Antibody substitutions against FAD assembly factor SdhE

The target is FAD assembly factor SdhE from Alphaproteobacteria: MTDDLEAARKRLSYRAHHRGTKEMDLILGPFADLFLPGYDATKLARFEAVLDQSDADLLSWVTGQSPLGQGADIELLGEVVAFAHKGLAK

The starting antibody Fv, numbered sequentially along each chain: VH: EVQLVESGGGLVQPGGSLRLSCAASGFPVKYYEMHWVRQAPGKGLEWVASIKAISRETYYADSVKGRFTISADTSKNTAYLQMNSLRAEDTAVYYCARFVKIPVLPFFSAYWGQGTLVTVSS VL: DIQMTQSPSSLSASVGDRVTITCRASQSIDDGLAWYQQKPGKAPKLLIYSADNLQSGVPSRFSGSRSGTDFTLTISSLQPEDFATYYCQQYEFDLYTFGEGTKVEIK

Predicted starting complex, target first:
């Protein structure tokens, strides 16, 4: 394992836990705890792009009140949505 | 805008089969739970079935187990209800619904189609 | 399976009355309960989720409460447009079971 990969995981985990809204902290933080340890560099870069979206957009997508992101990573956002519904909709 | 449009209802004889479709727009079916709920004329709502399309997990009410199959085609953004061995008591308006729950917030929302009528009669 | 026992099955009330409808779950469902309003020929409309959270756009005369496995929908001052059938639904477990419904008629 490279130290650069672990540093990226820690940095992105911090960002996921420290959003500007309680709602997105409660979703993205636990998502990152569960999935980031298994991500390679490519998937970490994709997750970073998801974290670059505004909390308003992310919440609207997760609650299903707007279409999943025009120009966003629909596959990874869909995984976040399924996680928010609890363990891929338990 | 979220829309659910049911189709495929009609008149069918007891013992027959019918396939209902629920065309979704405004969200990708793959990442959401899709549900069927029915209502017999003059009666209450009865939850029928659900599918979690990404995991392919399915759930059924006891009244339809073994006779009904829920499925989804994510490339067509459509959920289906295959109904076999139909009985008179299956006569109902069938609603497609999207229920979203996010326990940690908490949050819950419901979107319903307008329904499609299934009549099982000789 | 979880059963939702809803009462009464019907009631008649006057405009301005306080109306109370109850649902009892056959086992604990935490606060995983929704209330719906349905008018003839229409799909159900969500009023309340998580037992007591008012859905956006629903008038404040509607409220919900929970005591253990007993859930209550209250209409504090009945209006003519509240003539409808009301349903509870549990969604804590994967079988999203409905109550039998309560028809509210305006005298």
């Amino acid at each position: 394992m490279t130290d650069d990969l672990e540093a990226a995981r820690k940095r992105l985990s911090y960002r996921a836990h420290h959003r500007g809204t309680k709602e997105m902290d409660l979703i993205l933080g636990p998502f990152a705890d569960l999935f980031l340890p298994g991500y390679d560099a490519t998937k970490l870069a994709r997750f970073e792009a998801v974290l670059d979206q505004s909390d308003a957009d992310l919440l609207s997508w997760v609650t299903g009140q707007s279409p999943l992101g025009q120009g966003a990573d629909i596959e990874l956002l869909g995984e976040v949505v399924a996680f928010a519904h609890k363990g891929l909709a338990k | 805008e979220v829309q659910l449009v049911e189709s495929g209802g009609g008149l069918v004889q007891p013992g027959g089969s019918l396939r209902l479709s629920c065309a979704a727009s405004g969200f990708p079916v793959k990442y959401y739970e899709m549900h069927w709920v029915r209502q017999a004329p003059g009666k209450g709502l009865e939850w029928v079935a659900s599918i979690k399309a990404i995991s392919r997990e399915t759930y059924y009410a006891d009244s339809v187990k073994g006779r009904f199959t829920i499925s989804a085609d994510t490339s067509k953004n459509t959920a289906y209800l295959q109904m076999n061995s139909l009985r008179a008591e299956d006569t109902a308006v069938y609603y497609c619904a999207r229920f979203v729950k996010i326990p940690v917030l908490p949050f819950f929302s419901a979107y319903w189609g307008q329904g499609t009528l299934v009549t099982v009669s000789s | 399976d979880i059963q939702m026992t809803q009462s009464p099955s019907s009631l008649s009330a006057s405009v301005g009355d306080r109306v109370t409808i109850t649902c009892r779950a056959s086992q604990s469902i935490d606060d995983g309960l929704a209330w719906y309003q349905q008018k003839p020929g229409k799909a159900p409309k969500l009023l309340i989720y998580s037992a007591d959270n008012l859905q956006s756009g629903v008038p404040s005369r509607f409220s919900g409460s929970r005591s253990g496995t007993d859930f209550t929908l209250t209409i504090s001052s009945l209006q003519p447009e509240d003539f409808a059938t009301y349903y509870c639904q549990q969604y804590e477990f994967d079988l999203y079971t409905f109550g039998e419904g309560t028809k509210v008629e305006i005298k």

All structures and binding effects here come from computation, not from experiment.

1. Per the model, aspartate in place of heavy Glu33, phenylalanine in place of heavy Ser109 and tyrosine in place of light Asp94 together probably lower affinity. Heavy Phe109 packs against target Thr63, which serine only grazed, and Gln65, but heavy Phe107 loses Thr63. The rings may be competing for one surface. The other two positions make no steady contact.

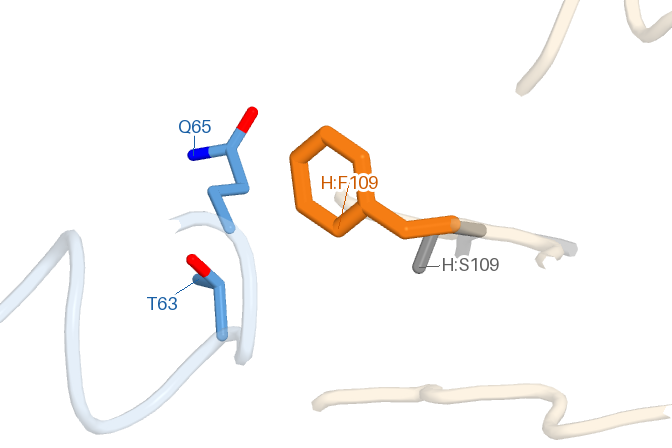
Phenylalanine in place of heavy Ser109 near target Thr63 and Gln65, with the old side chain gray, the new one orange and target residues blue. Only one of the repeated predictions is pictured each time, with dashes for its possible hydrogen bonds; the text follows the consensus of the predictions, so the two can differ.

2. Predicted consequence of glutamate in place of heavy Pro103 and tryptophan in place of heavy Phe107: weakened binding. The glutamate forms a salt bridge with target Lys86, and the tryptophan adds a hydrogen bond to the target Thr63 backbone. These gains do not explain the decline; losing proline's rigidity in CDR-H3 might.

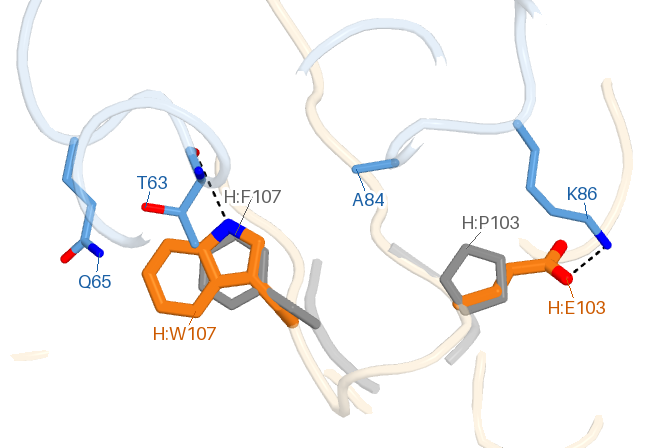
Heavy Glu103 and Trp107 near target Thr63, Gln65, Ala84 and Lys86.

3. With isoleucine in place of heavy Val100 and valine in place of heavy Ile102, modelled binding improves. Heavy Ile100 still rests on target Thr63 and His85, while the smaller Val102 gives up those two and keeps Val62 and Ala84. Redistributing bulk may ease crowding in CDR-H3. This mutant becomes the parent sequence.

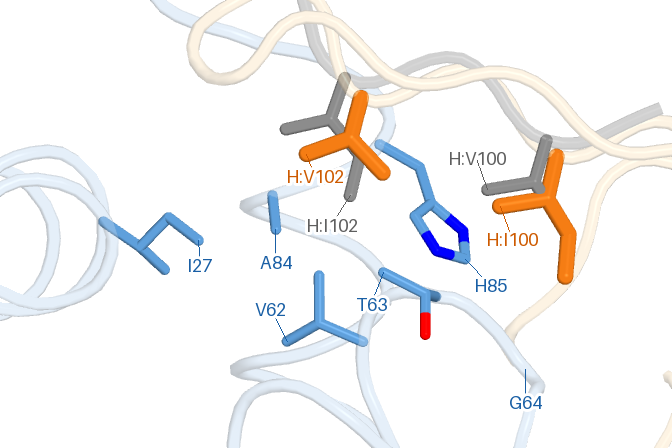
Heavy Ile100 and Val102 near target Val62, Thr63, Ala84 and His85.

4. Per the model, leucine in place of heavy Tyr32 and alanine in place of heavy Val104 probably lower affinity sharply. Leucine loses the ring's packing against target Leu68, Val81 and His85, and alanine loosens the hold on target Leu26 and Ile27. Two largely hydrophobic patches lose cover at once.

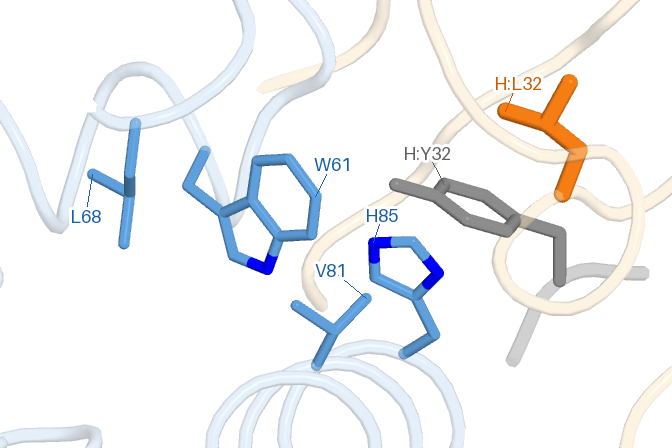
Leucine in place of heavy Tyr32 near target Leu68, Val81 and His85.

5. Predicted consequence of aspartate in place of heavy Arg98, proline in place of heavy Ile100 and methionine in place of heavy Val102: greatly weakened binding. The model cannot place this mutant reliably, so its contacts are unknown. Charge reversal or proline's backbone constraint could distort CDR-H3.

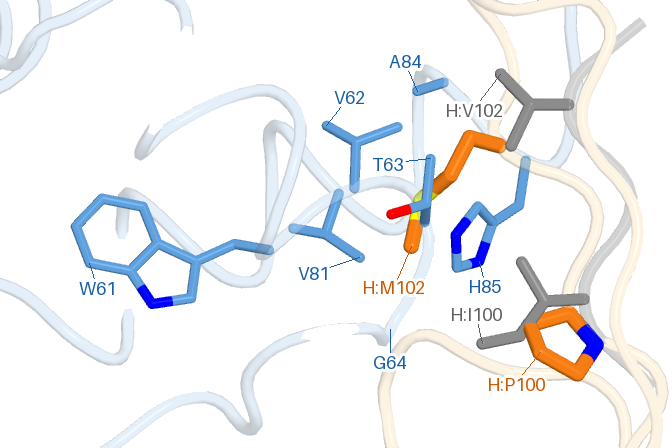
Heavy Pro100 and Met102, overlaid on the parent's pose, near target Val62, Thr63, Ala84 and His85.

6. With arginine in place of heavy Tyr32, leucine in place of heavy Lys52 and tyrosine in place of heavy Phe107, predicted binding improves. Arginine keeps target Val81 and hydrogen-bonds to the backbone of Trp61 and Val62, while tyrosine bonds to that of Thr63. Leucine removes a positive charge near target Lys86. Any of these could help, and all three enter the parent sequence.

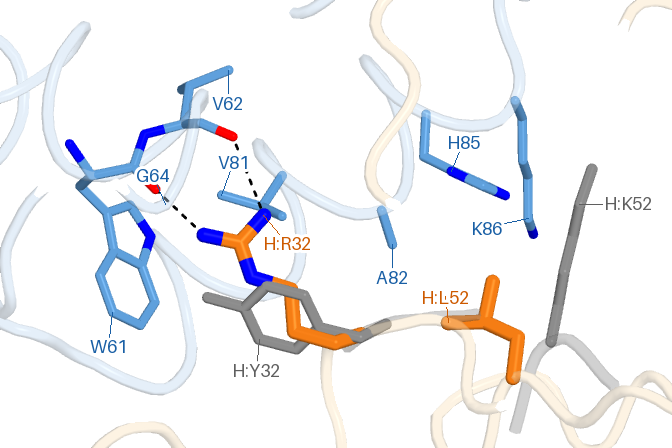
Heavy Arg32 and Leu52 near target Trp61, Val62, Val81 and Lys86.

7. Per the model, glycine in place of heavy Leu52, phenylalanine in place of heavy Tyr107 and glycine in place of heavy Ser109 probably lower affinity considerably. Phenylalanine stays against target Thr63 but lacks the hydroxyl for a hydrogen bond. Both glycines shed light contacts and may make their loops floppier.

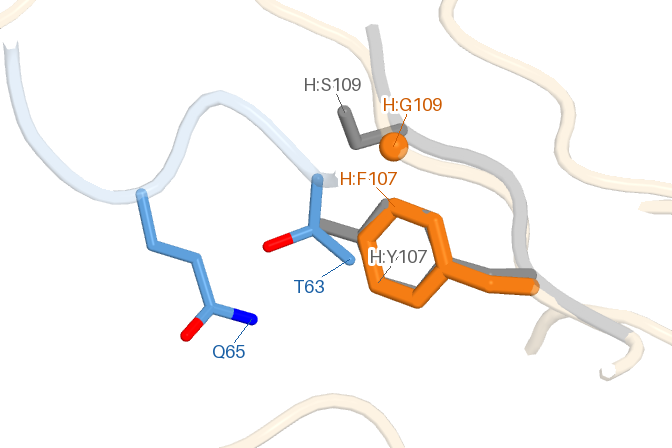
Heavy Phe107 and Gly109 near target Thr63 and Gln65.

8. Predicted consequence of leucine in place of heavy Arg32, aspartate in place of heavy Glu57 and leucine in place of heavy Lys101: weakened binding. Heavy Leu32 cannot replace arginine's hydrogen bonds and only brushes target Val81, a plausible cause. Aspartate keeps the salt bridge to target Lys86, while heavy Leu101 retains a backbone hydrogen bond to target His85 without packing against it.

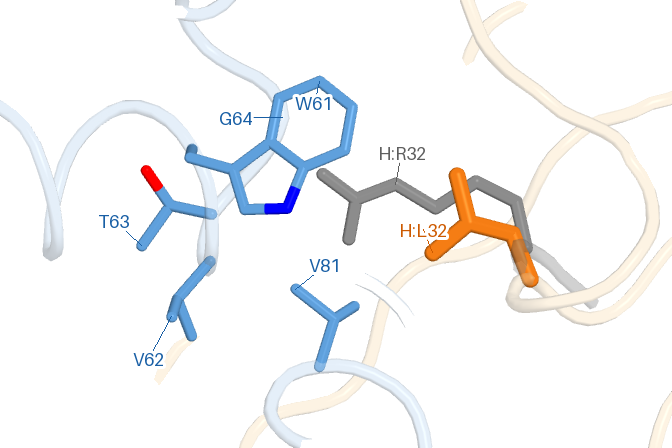
Leucine in place of heavy Arg32 near target Trp61, Val62 and Val81.

9. With arginine in place of heavy Pro28 and leucine in place of heavy Pro103, modelled binding suffers. Arginine leaves target Trp61 and scarcely reaches Ile74. Leucine exchanges packing on target Gly87 for a backbone hydrogen bond with Ala84. Removing two prolines may cost more in loop rigidity than the new bond repays.

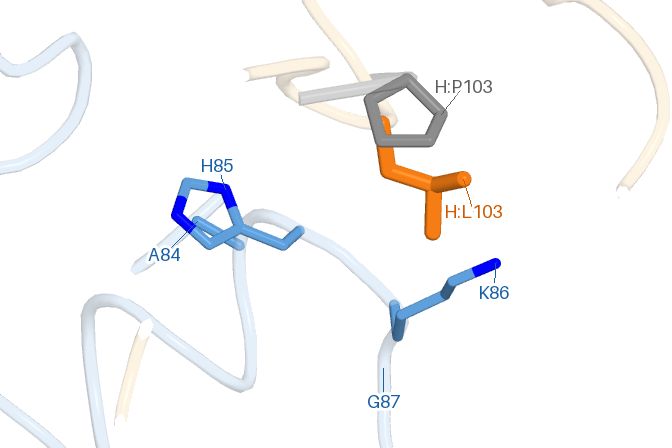
Leucine in place of heavy Pro103 near target Ala84 and Gly87.

10. Per the model, methionine in place of heavy Val102, tryptophan in place of heavy Pro103 and threonine in place of heavy Tyr107 probably lower affinity steeply. Methionine trades target Ile27 for His85, and tryptophan spreads over Ala84, Lys86 and Gly87. Threonine, however, loses hold of target Thr63, and the added bulk elsewhere apparently cannot compensate.

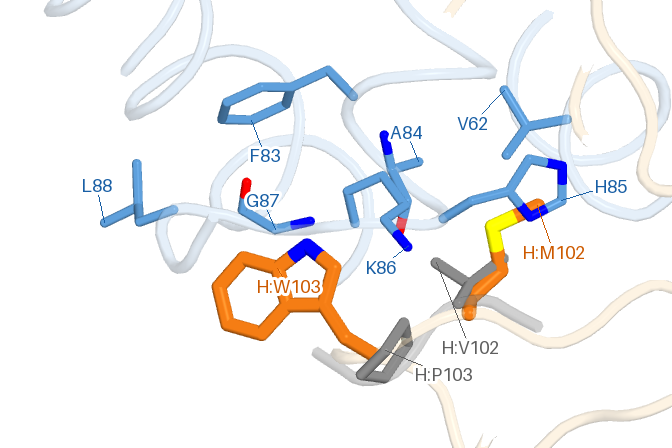
Heavy Met102 and Trp103 near target Val62, Ala84, His85, Lys86 and Gly87.

11. Predicted consequence of methionine in place of heavy Val102 and asparagine in place of heavy Pro103: much weaker binding. Methionine again loses target Ile27, while asparagine hydrogen-bonds to the target backbone from Ala84 to Lys86. Heavy Tyr107 is intact here, so this pair of positions appears sensitive in its own right.

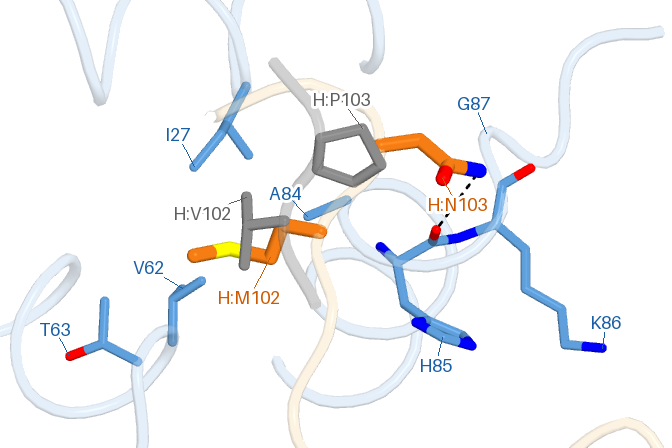
Heavy Met102 and Asn103 near target Ile27, Ala84, His85 and Lys86.

12. With serine in place of heavy Tyr31 and leucine in place of heavy Pro103, predicted binding suffers badly. No dependable pose emerges. In the parent sequence the tyrosine lies on target Ile74 and Gly78. Mutant 9 shares the leucine and declines less, hinting that this ring matters.

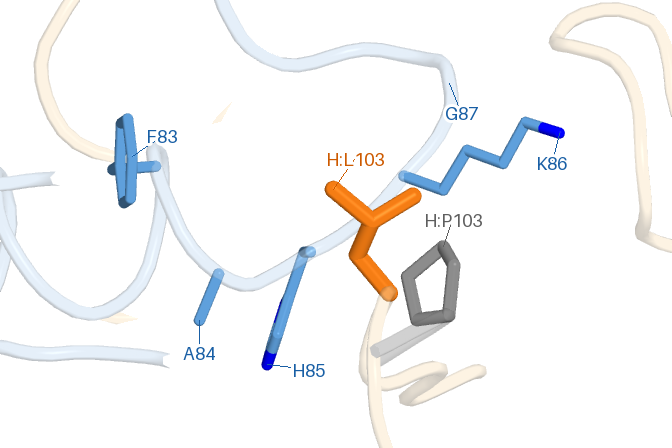
Leucine in place of heavy Pro103 near target Ala84, His85, Lys86 and Gly87.

13. Per the model, lysine in place of heavy Leu105 and threonine in place of heavy Tyr107 probably lower affinity greatly. Lysine stays against target Glu23, without a salt bridge, and swaps Ile27 for Leu59, bringing charge to a greasy surface. Threonine touches target Thr63 but lacks tyrosine's hydrogen bond.

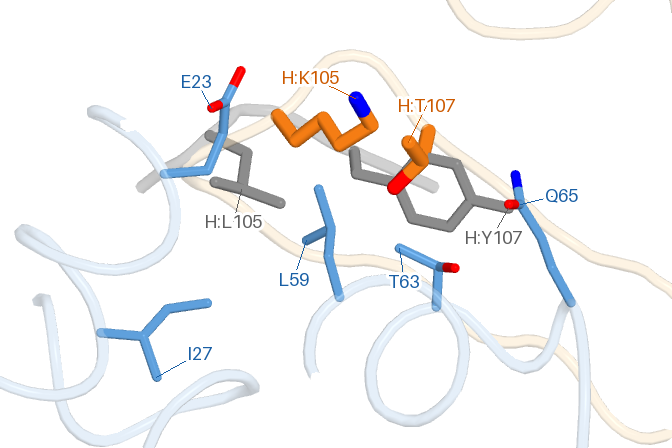
Heavy Lys105 and Thr107 near target Glu23, Ile27, Leu59 and Thr63.

14. Predicted consequence of histidine in place of heavy Glu33, threonine in place of heavy Val104 and histidine in place of heavy Tyr107: severely weakened binding. Heavy His33 preserves the contacts with target His85. Threonine, shaped like valine but polar, only skims target Leu26, and heavy His107 loses the hydrogen bond to target Thr63. Either loss could matter.

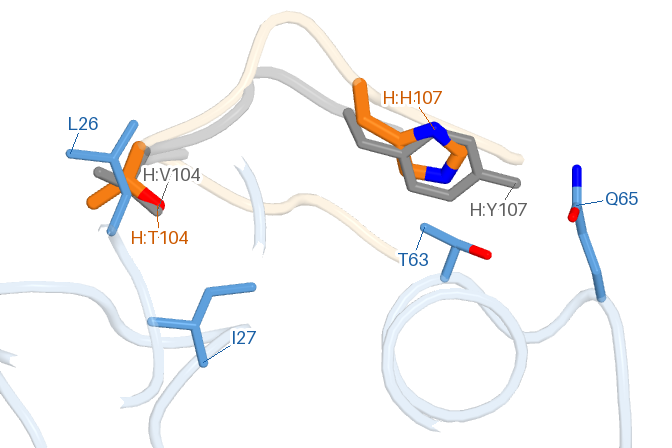
Heavy Thr104 and His107 near target Leu26, Ile27 and Thr63.

15. With threonine in place of heavy Tyr31, tryptophan in place of heavy Glu57 and serine in place of heavy Lys101, modelled binding suffers heavily. Threonine keeps target Gly78 but loses Ile74, tryptophan packs against Lys86 without a salt bridge, and serine loses the hydrogen bond to His85. New salt bridges elsewhere seem not to make up the difference.

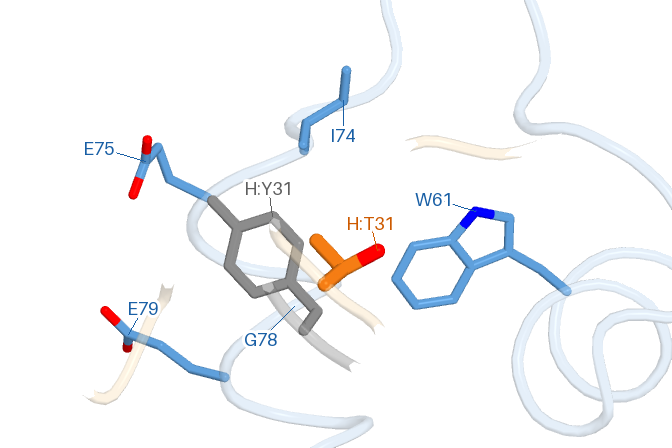
Threonine in place of heavy Tyr31 near target Ile74 and Gly78.

16. Per the model, tyrosine in place of heavy Arg32 and leucine in place of heavy Val102 probably lower affinity. Tyrosine keeps target Val81 but forfeits arginine's hydrogen bonds. Leucine trades target Ile27 for His85, perhaps getting in the ring's way.

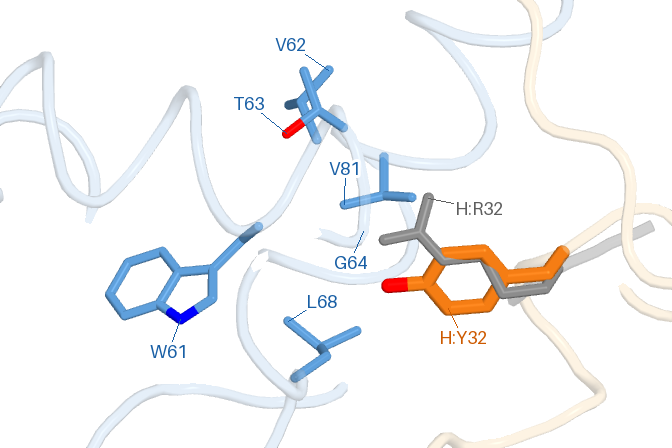
Tyrosine in place of heavy Arg32 near target Trp61, Val62 and Val81.

17. Predicted consequence of tyrosine in place of heavy Arg32 and aspartate in place of heavy Glu57: roughly preserved binding. The ring now covers target Leu68, Val81 and His85, perhaps offsetting the lost hydrogen bonds, while aspartate hardly reaches Lys86. The comparison casts suspicion on heavy Leu102 in mutant 16. The parent sequence is retained.

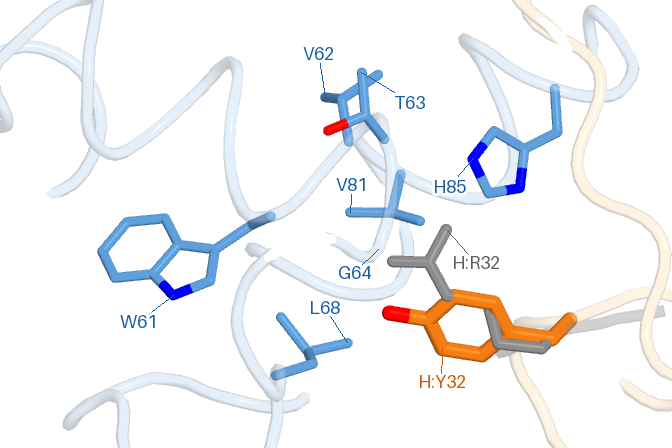
Tyrosine in place of heavy Arg32 near target Leu68, Val81 and His85.

18. With phenylalanine in place of heavy Arg32 and isoleucine in place of heavy Glu57, predicted binding improves. Phenylalanine covers target Leu68, Val81 and His85 with no hydroxyl to accommodate. Isoleucine abandons the salt bridge to target Lys86, while nearby heavy Leu52 packs against target Gly87 and heavy Ser55 hydrogen-bonds to its backbone. Either substitution may be responsible, and both are kept.

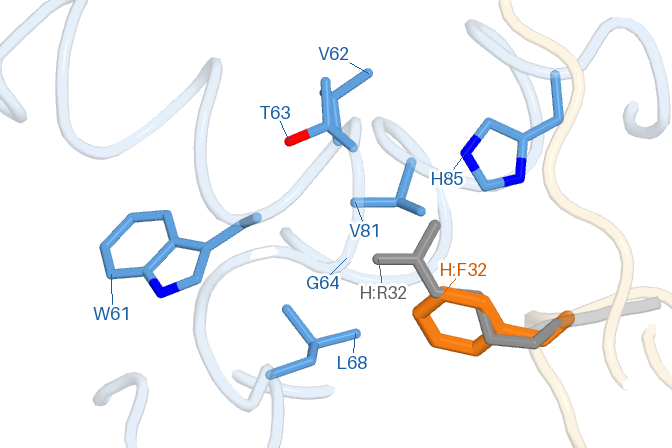
Phenylalanine in place of heavy Arg32 near target Leu68, Val81 and His85.

Mutant 18 is the best design overall, predicted to bind far better than the starting antibody: VH: EVQLVESGGGLVQPGGSLRLSCAASGFPVKYFEMHWVRQAPGKGLEWVASILAISRITYYADSVKGRFTISADTSKNTAYLQMNSLRAEDTAVYYCARFIKVPVLPYFSAYWGQGTLVTVSS VL: DIQMTQSPSSLSASVGDRVTITCRASQSIDDGLAWYQQKPGKAPKLLIYSADNLQSGVPSRFSGSRSGTDFTLTISSLQPEDFATYYCQQYEFDLYTFGEGTKVEIK

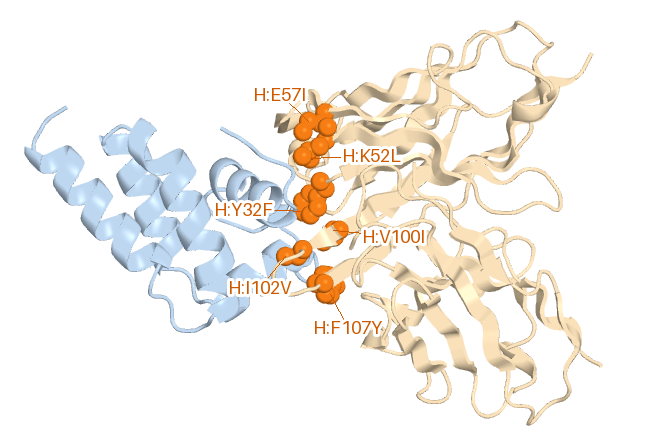
The final complex, with the target pale blue, the antibody pale orange and side chains that differ from the start as orange spheres.

The predictions favor a largely hydrophobic interface carried by the heavy chain. In CDR-H1, they favor Pro28 against target Leu68, Tyr31 over target Gly78, and phenylalanine at heavy 32 on target Leu68, Val81 and His85, with arginine or tyrosine also workable there. In CDR-H3, they favor Ile100 on target Thr63 and His85, compact Val102 on target Val62 and Ala84, rigid Pro103, nonpolar Val104 and Leu105 on target Leu26 and Leu59, and Tyr107 on target Thr63. In CDR-H2, Leu52, Ile54 and Ser55 meet target Gly87 and Leu88, and the salt bridge from heavy 57 appears dispensable.

The predictions disfavor small residues at heavy 31, leucine at 32, anything larger than valine at 102, replacing Pro103, polar residues at 104 or 105, and giving up Tyr107. Because every mutant combines substitutions, each of these preferences is an inference.